Mutating a nanobody against the NADH dehydrogenase delta subunit

The target, from Pseudomonadota and possibly one domain of the protein: MMHARVAALAALALVAGCGLPPQGVTQQDIALYDAAAASLGCSMVTEPDYLAAEIQTGLERQQLLDITAYKLSSGGAVRLPDGGVKLTTGACA

The starting nanobody: QVQLVESGGGLVQVGGSLRLSCVVSGSVSSKSWIGWYRQAPGKRREMVADIFSGSIIDYAGSVKGRFTISRDNAKKTSYLQMNNVKPEDTGVYYCRLLGYGDYWGQGTQVTVSS

Modelled complex:
């Protein structure tokens, strides 16, 4: 029992260290991004995808680009052959 | 207006090296994606390498360890260093900028000869 609790605490610490959002981006902003991407089929590839996401989320283009980069670096998205990303978190998991 | 101009394409021997350049003219944010894509005859255009802000870099599995993307924001230029080239690297190479818009260059031909 004691070893399992220690392992869980260690895992939580690692997850917390990896889960920090980009500067100027809140967790709510990331949730809005996730919902927009889900409505687009879980992929962010082309200019129309980003235009639709801007309209749906109210976020600036720079914030959306920062979140895409964050998703790739944190393992919340994978690269597609056409150069876009496919989300693996939220409704897209 | 944003324009992208690729250069450095040409004929290269199998196992050789080639360096591509992409110069971006116009206003561009440092927080943008600059990517290299390629299209072989009869194939879909595919991502080769991508760089965000100069620090987040991704490669297609087929080029990882052989190609290196870099970016000089002061010169508004991206480079693709292609080492140990293979016949399957033959194609038209395009530069892409995704920022306050999604822009493509006209492409530069790379041909790998045996």
């Amino acid at each position: 029992m004691m070893h399992a609790r220690v392992a869980a605490l260690a895992a939580l610490a690692l997850v917390a260290g990896c889960g920090l959002p980009p500067q100027g981006v809140t967790q709510q902003d990331i949730a809005l991004y996730d919902a927009a991407a889900a409505s687009l089929g879980c992929s962010m590839v082309t200019e129309p995808d980003y235009l639709a996401a801007e309209i749906q989320t109210g976020l600036e283009r720079q914030q959306l680009l920062d979140i895409t980069a964050y998703k790739l670096s944190s393992g919340g998205a994978v690269r597609l052959p056409d150069g876009g990303v496919k989300l693996t978190t939220g409704a897209c998991a | 207006q944003v324009q992208l101009v690729e250069s450095g394409g040409g004929l290269v021997q199998v196992g050789g090296s080639l360096r591509l350049s992409c110069v971006v003219s116009g206003s561009v944010s440092s927080k943008s994606w600059i990517g290299w894509y390629r299209q072989a005859p009869g194939k879909r255009r595919e991502m080769v390498a991508d760089i965000f802000s100069g620090s987040i870099i991704d490669y297609a599995g087929s080029v990882k360890g052989r190609f290196t993307i870099s970016r000089d924001n002061a010169k508004k230029t991206s480079y693709l260093q292609m080492n140990n080239v293979k016949p399957e690297d033959t194609g038209v190479y395009y530069c892409r900028l995704l920022g306050y818009g999604d822009y493509w260059g006209q492409g530069t031909q790379v041909t790998v000869s045996s």

The target's site is largely helical, with a nonpolar patch of Tyr50, Leu65, Ala69 and Leu72 alongside polar Glu47, Arg61, Gln62 and Asp66. Strands contribute Arg79 and Gly83, and loops Val45 and Pro81. Numbering runs sequentially along each chain, without an antibody scheme.

All structures and outcomes here are predicted, and none has been measured. Each round mutates the incumbent, the best design so far. Mutated residues belong to the binder, and their contact partners to the target.

Round 1 combines Lys31Met, Ile56Met, Leu98Ile and Asp102His. In CDR1, Lys31 forms a salt bridge with Asp66 and a backbone hydrogen bond to Gln62. Ile56 in CDR2 touches Ala69. In CDR3, Leu98 rests against Tyr50 and Leu65, and Asp102 hydrogen-bonds to the backbone of Glu47. The variant ranks far lower, with no reliable docking. Methionine cannot keep the salt bridge, but no single mutation can be blamed.

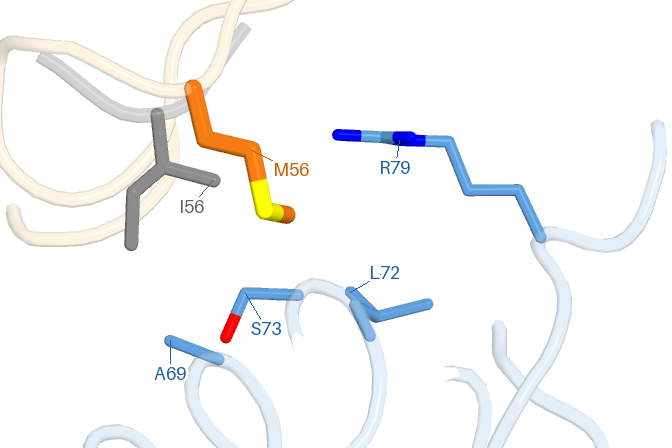
Ile56Met near target Ala69, Leu72, Ser73 and Arg79, with the old side chain gray, the new one orange and target residues blue. Only one of the repeated predictions is pictured each time, with dashes for its possible hydrogen bonds; only those that persist from model to model count as bonds in the text.

Round 2 tries Asp50Leu in CDR2, where the aspartate forms a salt bridge with Arg79. Predicted binding is much weaker, and the binder's placement becomes uncertain. Leucine is similar in size but uncharged, so the arginine probably needs its charge partner here.

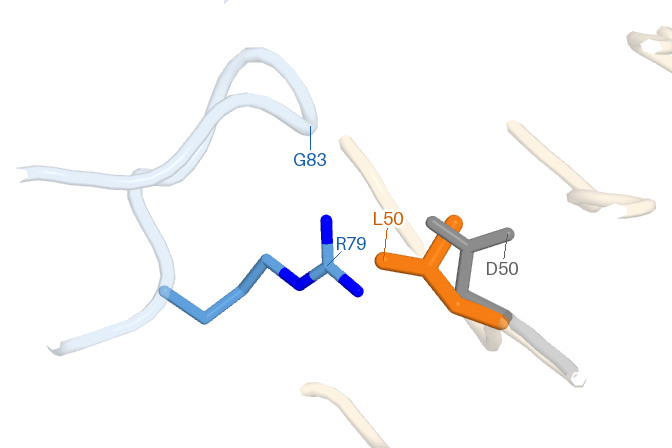
Asp50Leu, overlaid on the earlier pose, with target Arg79 and Gly83.

Round 3 is Ser29Asp, at a CDR1 serine that hydrogen-bonds to Gln62. The ranking holds about level. The aspartate only grazes Gln62. Elsewhere, binder Phe52 gains contact with Asp66, while binder Asp50 and Ile56 lose packing against Arg79 and Ala69. The serine's hydrogen bond seems dispensable.

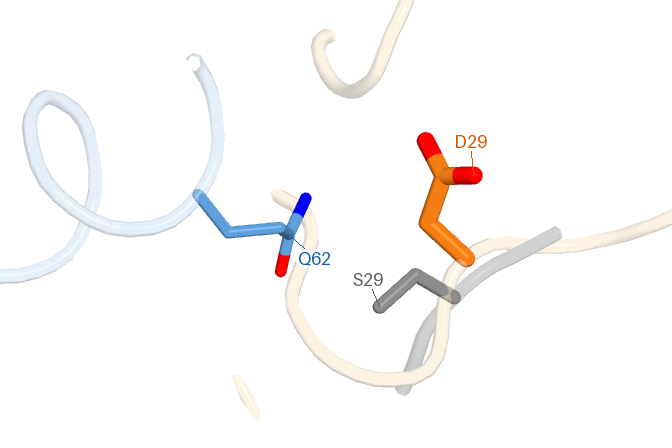
Ser29Asp beside target Gln62.

Round 4 tests Leu98Ile alone, changing the side chain that lies against Tyr50 and Leu65. The modelled interaction gets weaker, and no dependable pose emerges. Isoleucine is just as nonpolar but branches closer to the backbone, which suggests that this spot is sensitive to shape.

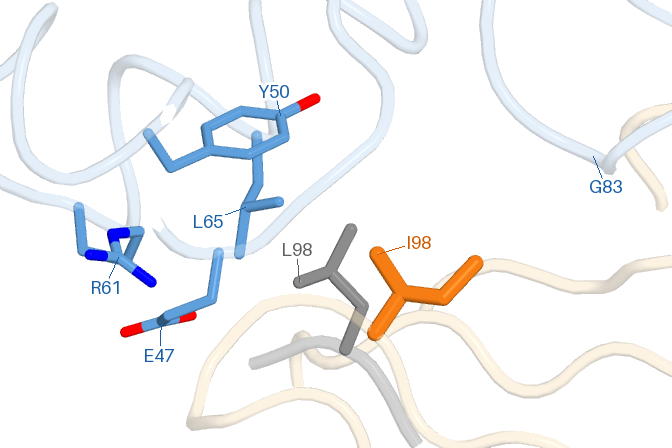
Leu98Ile with target Glu47, Tyr50, Arg61 and Leu65.

Round 5 brings Phe52Leu in CDR2, whose ring covers Leu65 and Ala69. Predicted binding is about unchanged. The leucine contacts Ala69 and Leu72, while binder Trp33 shifts from Leu72 to Leu65 and Val85, and binder Lys31 loses its salt bridge to Asp66. The nonpolar patch stays covered, perhaps offsetting that loss. Phe52 stays.

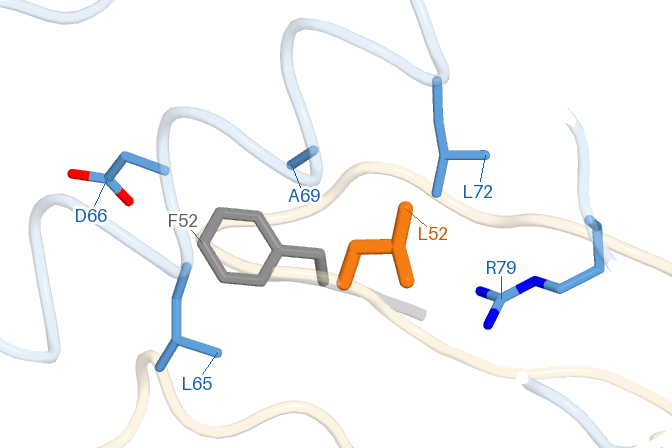
Phe52Leu with target Leu65, Asp66, Ala69 and Leu72.

Round 6 groups Asp50Pro, Phe52Leu, Gly99Leu and Gly101Arg. Asp50 pairs with Arg79, and Phe52 covers Leu65 and Ala69. In CDR3, the Gly99 backbone hydrogen-bonds to Arg61, and Gly101 only brushes Glu47 and Arg61. This design ranks far lower and has no trustworthy pose. Losing Asp50 is a plausible cause, given round 2, though replacing the glycines could also strain the loop.

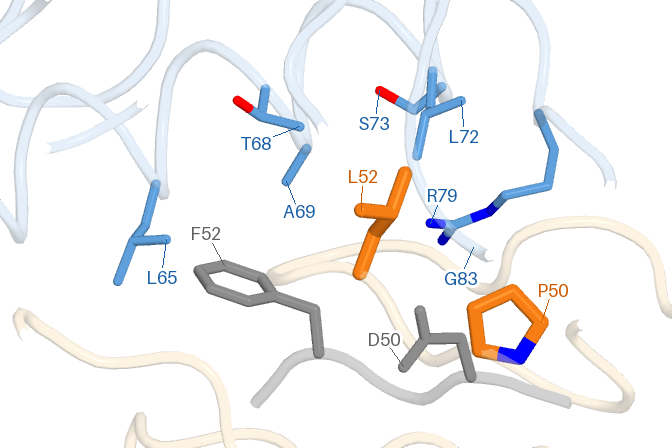
Phe52Leu and Asp50Pro, overlaid on the earlier pose, with target Leu65, Ala69, Leu72 and Arg79.

Round 7 makes Tyr100Lys in CDR3, where the tyrosine leans on Arg61. Predicted binding is stronger, and the variant becomes the incumbent. Lys100 hydrogen-bonds to Arg61 through its backbone. Any residue has a backbone, so the gain may reflect how the loop settles more than a need for lysine.

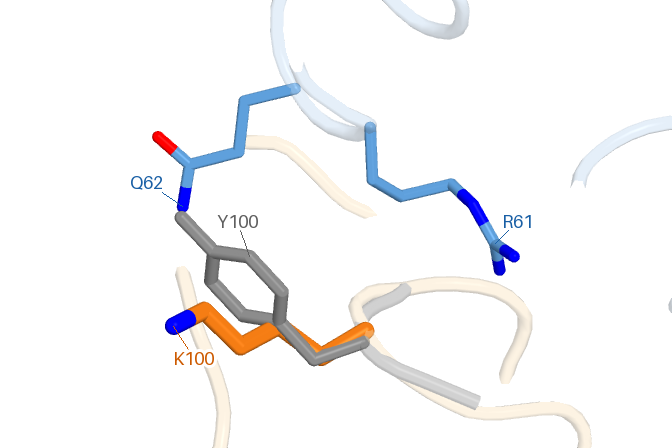
Tyr100Lys beside target Arg61 and Gln62.

Round 8 introduces Trp33Phe in CDR1. In the incumbent, this tryptophan touches Ala69, Leu72 and Arg79. The variant ranks higher, so Phe33 is carried forward. It gives up Arg79 and lies against Leu65, Thr68, Ala69 and Leu72. The smaller ring probably fits more closely along this mostly nonpolar helix face.

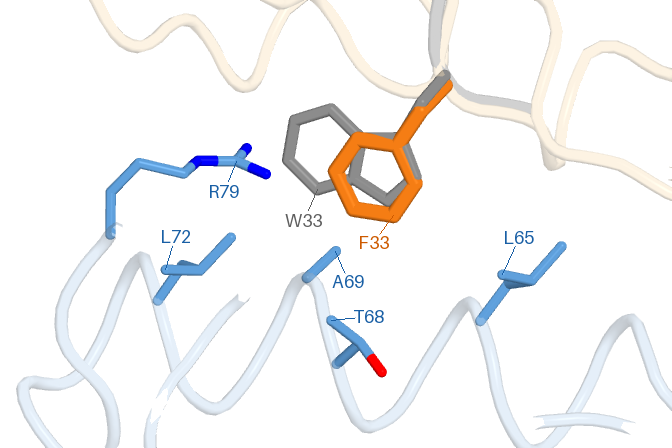
Trp33Phe with target Leu65, Thr68, Ala69, Leu72 and Arg79.

Round 9 applies Leu98Phe to the leucine nestled against Tyr50 and Leu65. The modelled interaction gets much weaker, leaving the docking unresolved. The ring may be too bulky. Together with the isoleucine result, this suggests a space that suits leucine's particular shape.

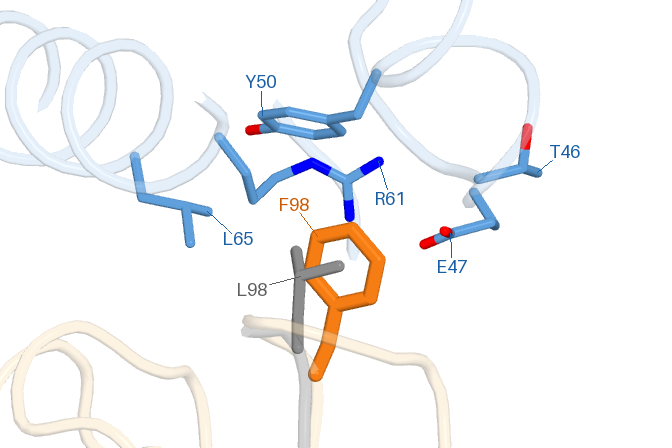
Leu98Phe with target Glu47, Tyr50, Arg61 and Leu65.

Round 10 combines Ser29Asp, Phe52Trp, Arg96Ile and Asp102His. Ser29 hydrogen-bonds to Gln62, and Phe52 touches Leu65, Asp66 and Ala69. From CDR3, Arg96 and Asp102 hydrogen-bond to the backbones of Val45 and Glu47. Predicted binding is much weaker, with no settled pose. Ser29Asp was tolerated earlier, so crowding by tryptophan or lost backbone recognition is more likely, but these cannot be separated.

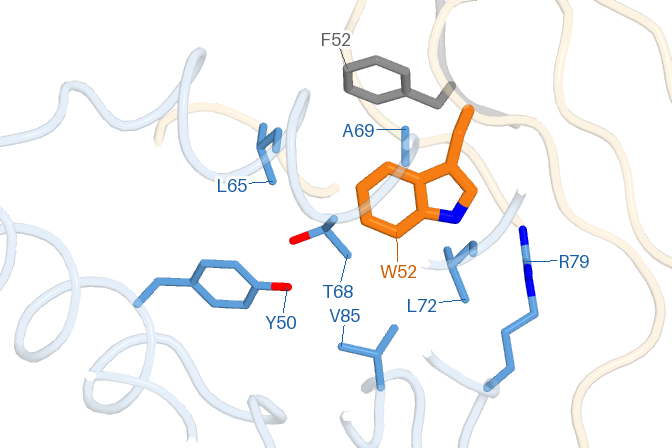
Phe52Trp with target Leu65, Thr68, Ala69 and Leu72.

Round 11 is Lys31Arg. The lysine currently touches Gln62 and pairs with Asp66. The modelled interaction gets stronger, making this the new incumbent. Arg31 keeps the salt bridge and the Gln62 contact and adds a backbone hydrogen bond to Gln62. Binder Ile56 and Asp58 gain packing against Ser73 and Arg79, while binder Ser29 loses its bond to Gln62 and Phe52 leaves Asp66. Arginine's longer reach and broad charged tip may meet the aspartate more comfortably.

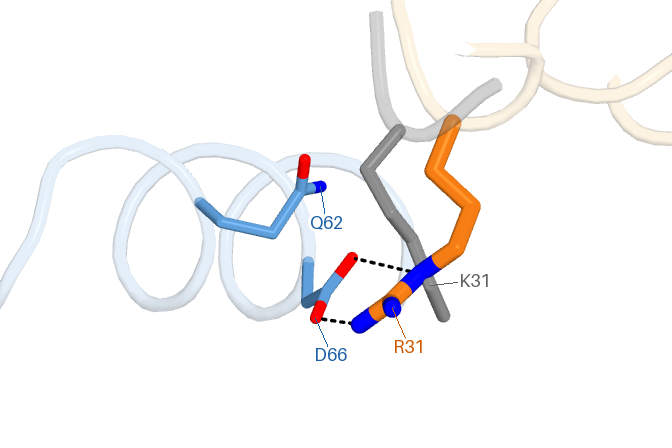
Lys31Arg beside target Gln62 and Asp66.

Round 12 tries Phe52Ile, replacing the ring over Leu65 and Ala69. The variant ranks far lower. Isoleucine reaches only Ala69, and binder Phe33 loses Leu72. Leucine was tolerated here, although beside Trp33, so early branching may disturb the packing of the neighboring side chains. The contacts only partly explain so large a drop.

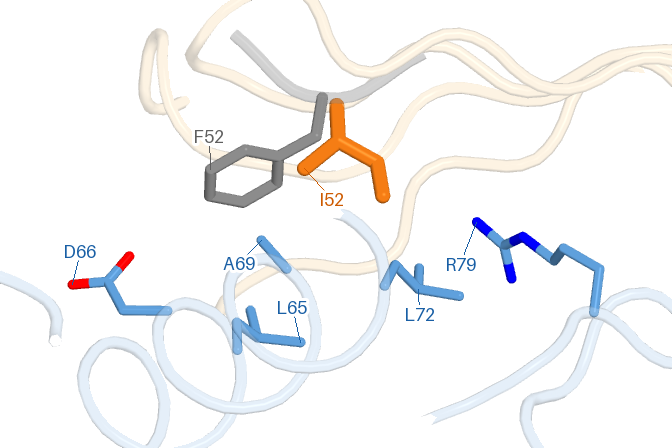
Phe52Ile with target Leu65, Asp66, Ala69 and Leu72.

Round 13 makes Gly99Ser, where the glycine backbone hydrogen-bonds to Arg61. Predicted binding hardly moves, and the incumbent stands. Serine keeps the same bond, so there appears to be room for a small side chain.

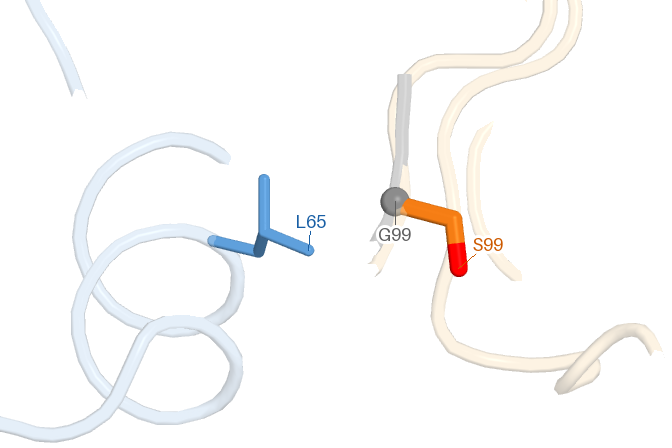
Gly99Ser near target Leu65.

Round 14 tests Arg31Tyr, at the arginine that engages Gln62 and Asp66. The modelled interaction gets much weaker, and the binder finds no convincing placement. Tyrosine cannot form the salt bridge. Since round 5 lost that bridge without penalty, the rigid ring may also fit poorly where flexible lysine and arginine do well.

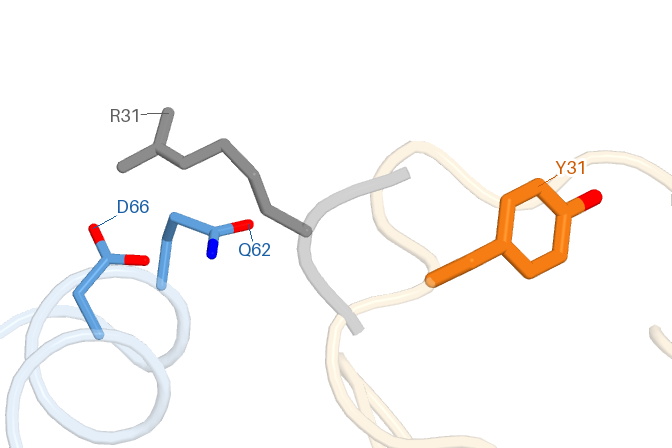
Arg31Tyr, overlaid on the earlier pose, with target Gln62 and Asp66.

Round 15 joins Ser30Asp, Gly54Ala, Gly99Ser and Lys100Tyr. Ser30 in CDR1 and Gly54 in CDR2 have no consistent target contact, while Gly99 and Lys100 both make backbone hydrogen bonds to Arg61. The design ranks higher, and all four mutations enter the incumbent. Asp30 and Ala54 still lack steady partners, Ser99 keeps its bond, and Tyr100 only skims Glu47, Arg61 and Gln62. Binder Ser29 regains its bond to Gln62. These contacts do not explain the gain, and no one mutation earns the credit, but lysine is evidently not required at position 100.

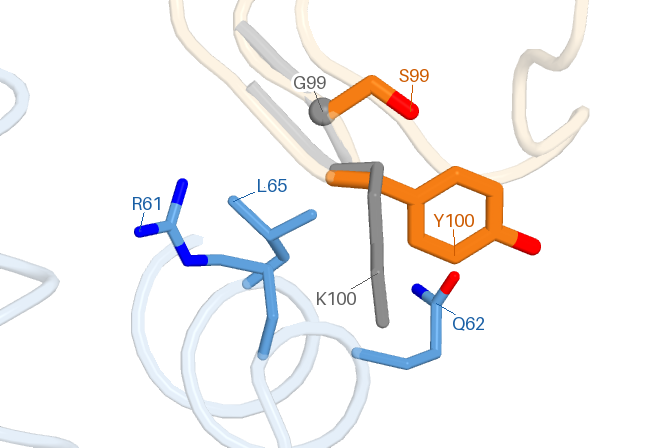
Lys100Tyr and Gly99Ser with target Arg61, Gln62 and Leu65.

Round 16 combines Arg31Ala, Phe52Asp, Arg96Leu and Asp102Asn. Arg31 engages Gln62 and Asp66, Phe52 touches Ala69, and Arg96 bonds to the Val45 backbone. Asp102 bonds to the Glu47 backbone while sitting near its like charge. Predicted binding is much weaker, and the pose is uncertain. Any relief of that repulsion is probably outweighed by removing both arginines and putting a charge on the nonpolar patch, though their shares are unknown.

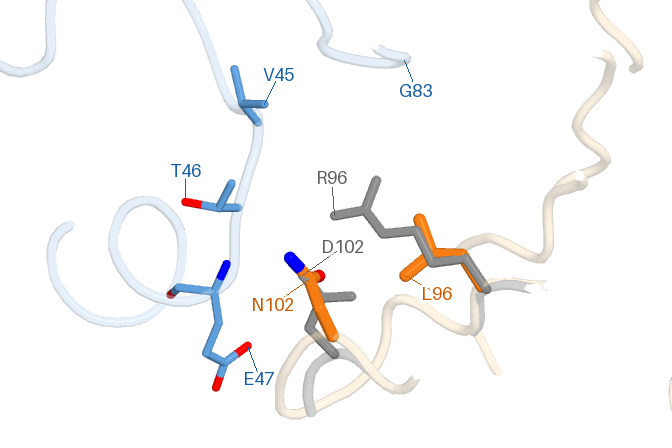
Asp102Asn and Arg96Leu, overlaid on the earlier pose, with target Val45, Thr46 and Glu47.

The best design overall comes from round 15. It carries Ser30Asp, Lys31Arg, Trp33Phe, Gly54Ala and Gly99Ser, with position 100 back at tyrosine. It ranks far higher than the start, and its interface is predicted with confidence.

Its sequence: QVQLVESGGGLVQVGGSLRLSCVVSGSVSDRSFIGWYRQAPGKRREMVADIFSASIIDYAGSVKGRFTISRDNAKKTSYLQMNNVKPEDTGVYYCRLLSYGDYWGQGTQVTVSS

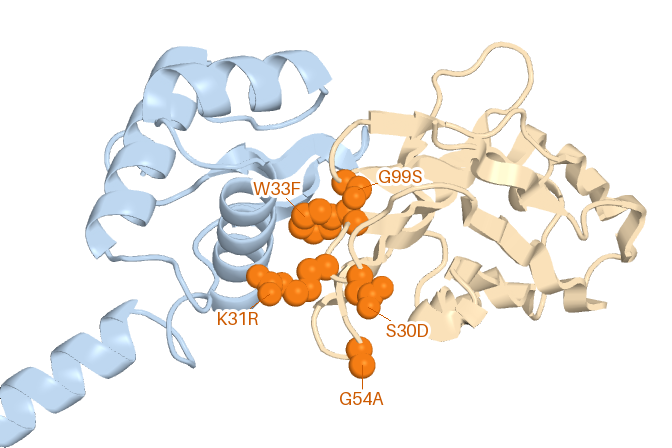
The final complex, with the target pale blue, the binder pale orange and side chains that differ from the start as orange spheres.

For this target, the predictions favor well-fitted nonpolar side chains on the helical patch: phenylalanine at binder position 33, leucine at 98, and phenylalanine at 52, where leucine is tolerated in the starting design. Around the patch they favor complementary charges, with binder Arg31 facing target Asp66 and binder Asp50 facing target Arg79.

Other binder contacts persist without being tested singly. Asp58 also pairs with Arg79, Ile56 touches Ala69 and Ser73, and Arg96 and Asp102 bond to the target's backbone. Framework Tyr37 and Met47 rest on Gly83, and Met47 shares a backbone hydrogen bond with Pro81. Binder positions 29, 99 and 100 allow some variation.

The predictions argue against isoleucine at binder positions 52 or 98, an aromatic ring at 31 or 98, and removing the negative charge at 50. At the nonpolar patch, side-chain shape appears to matter as much as hydrophobicity.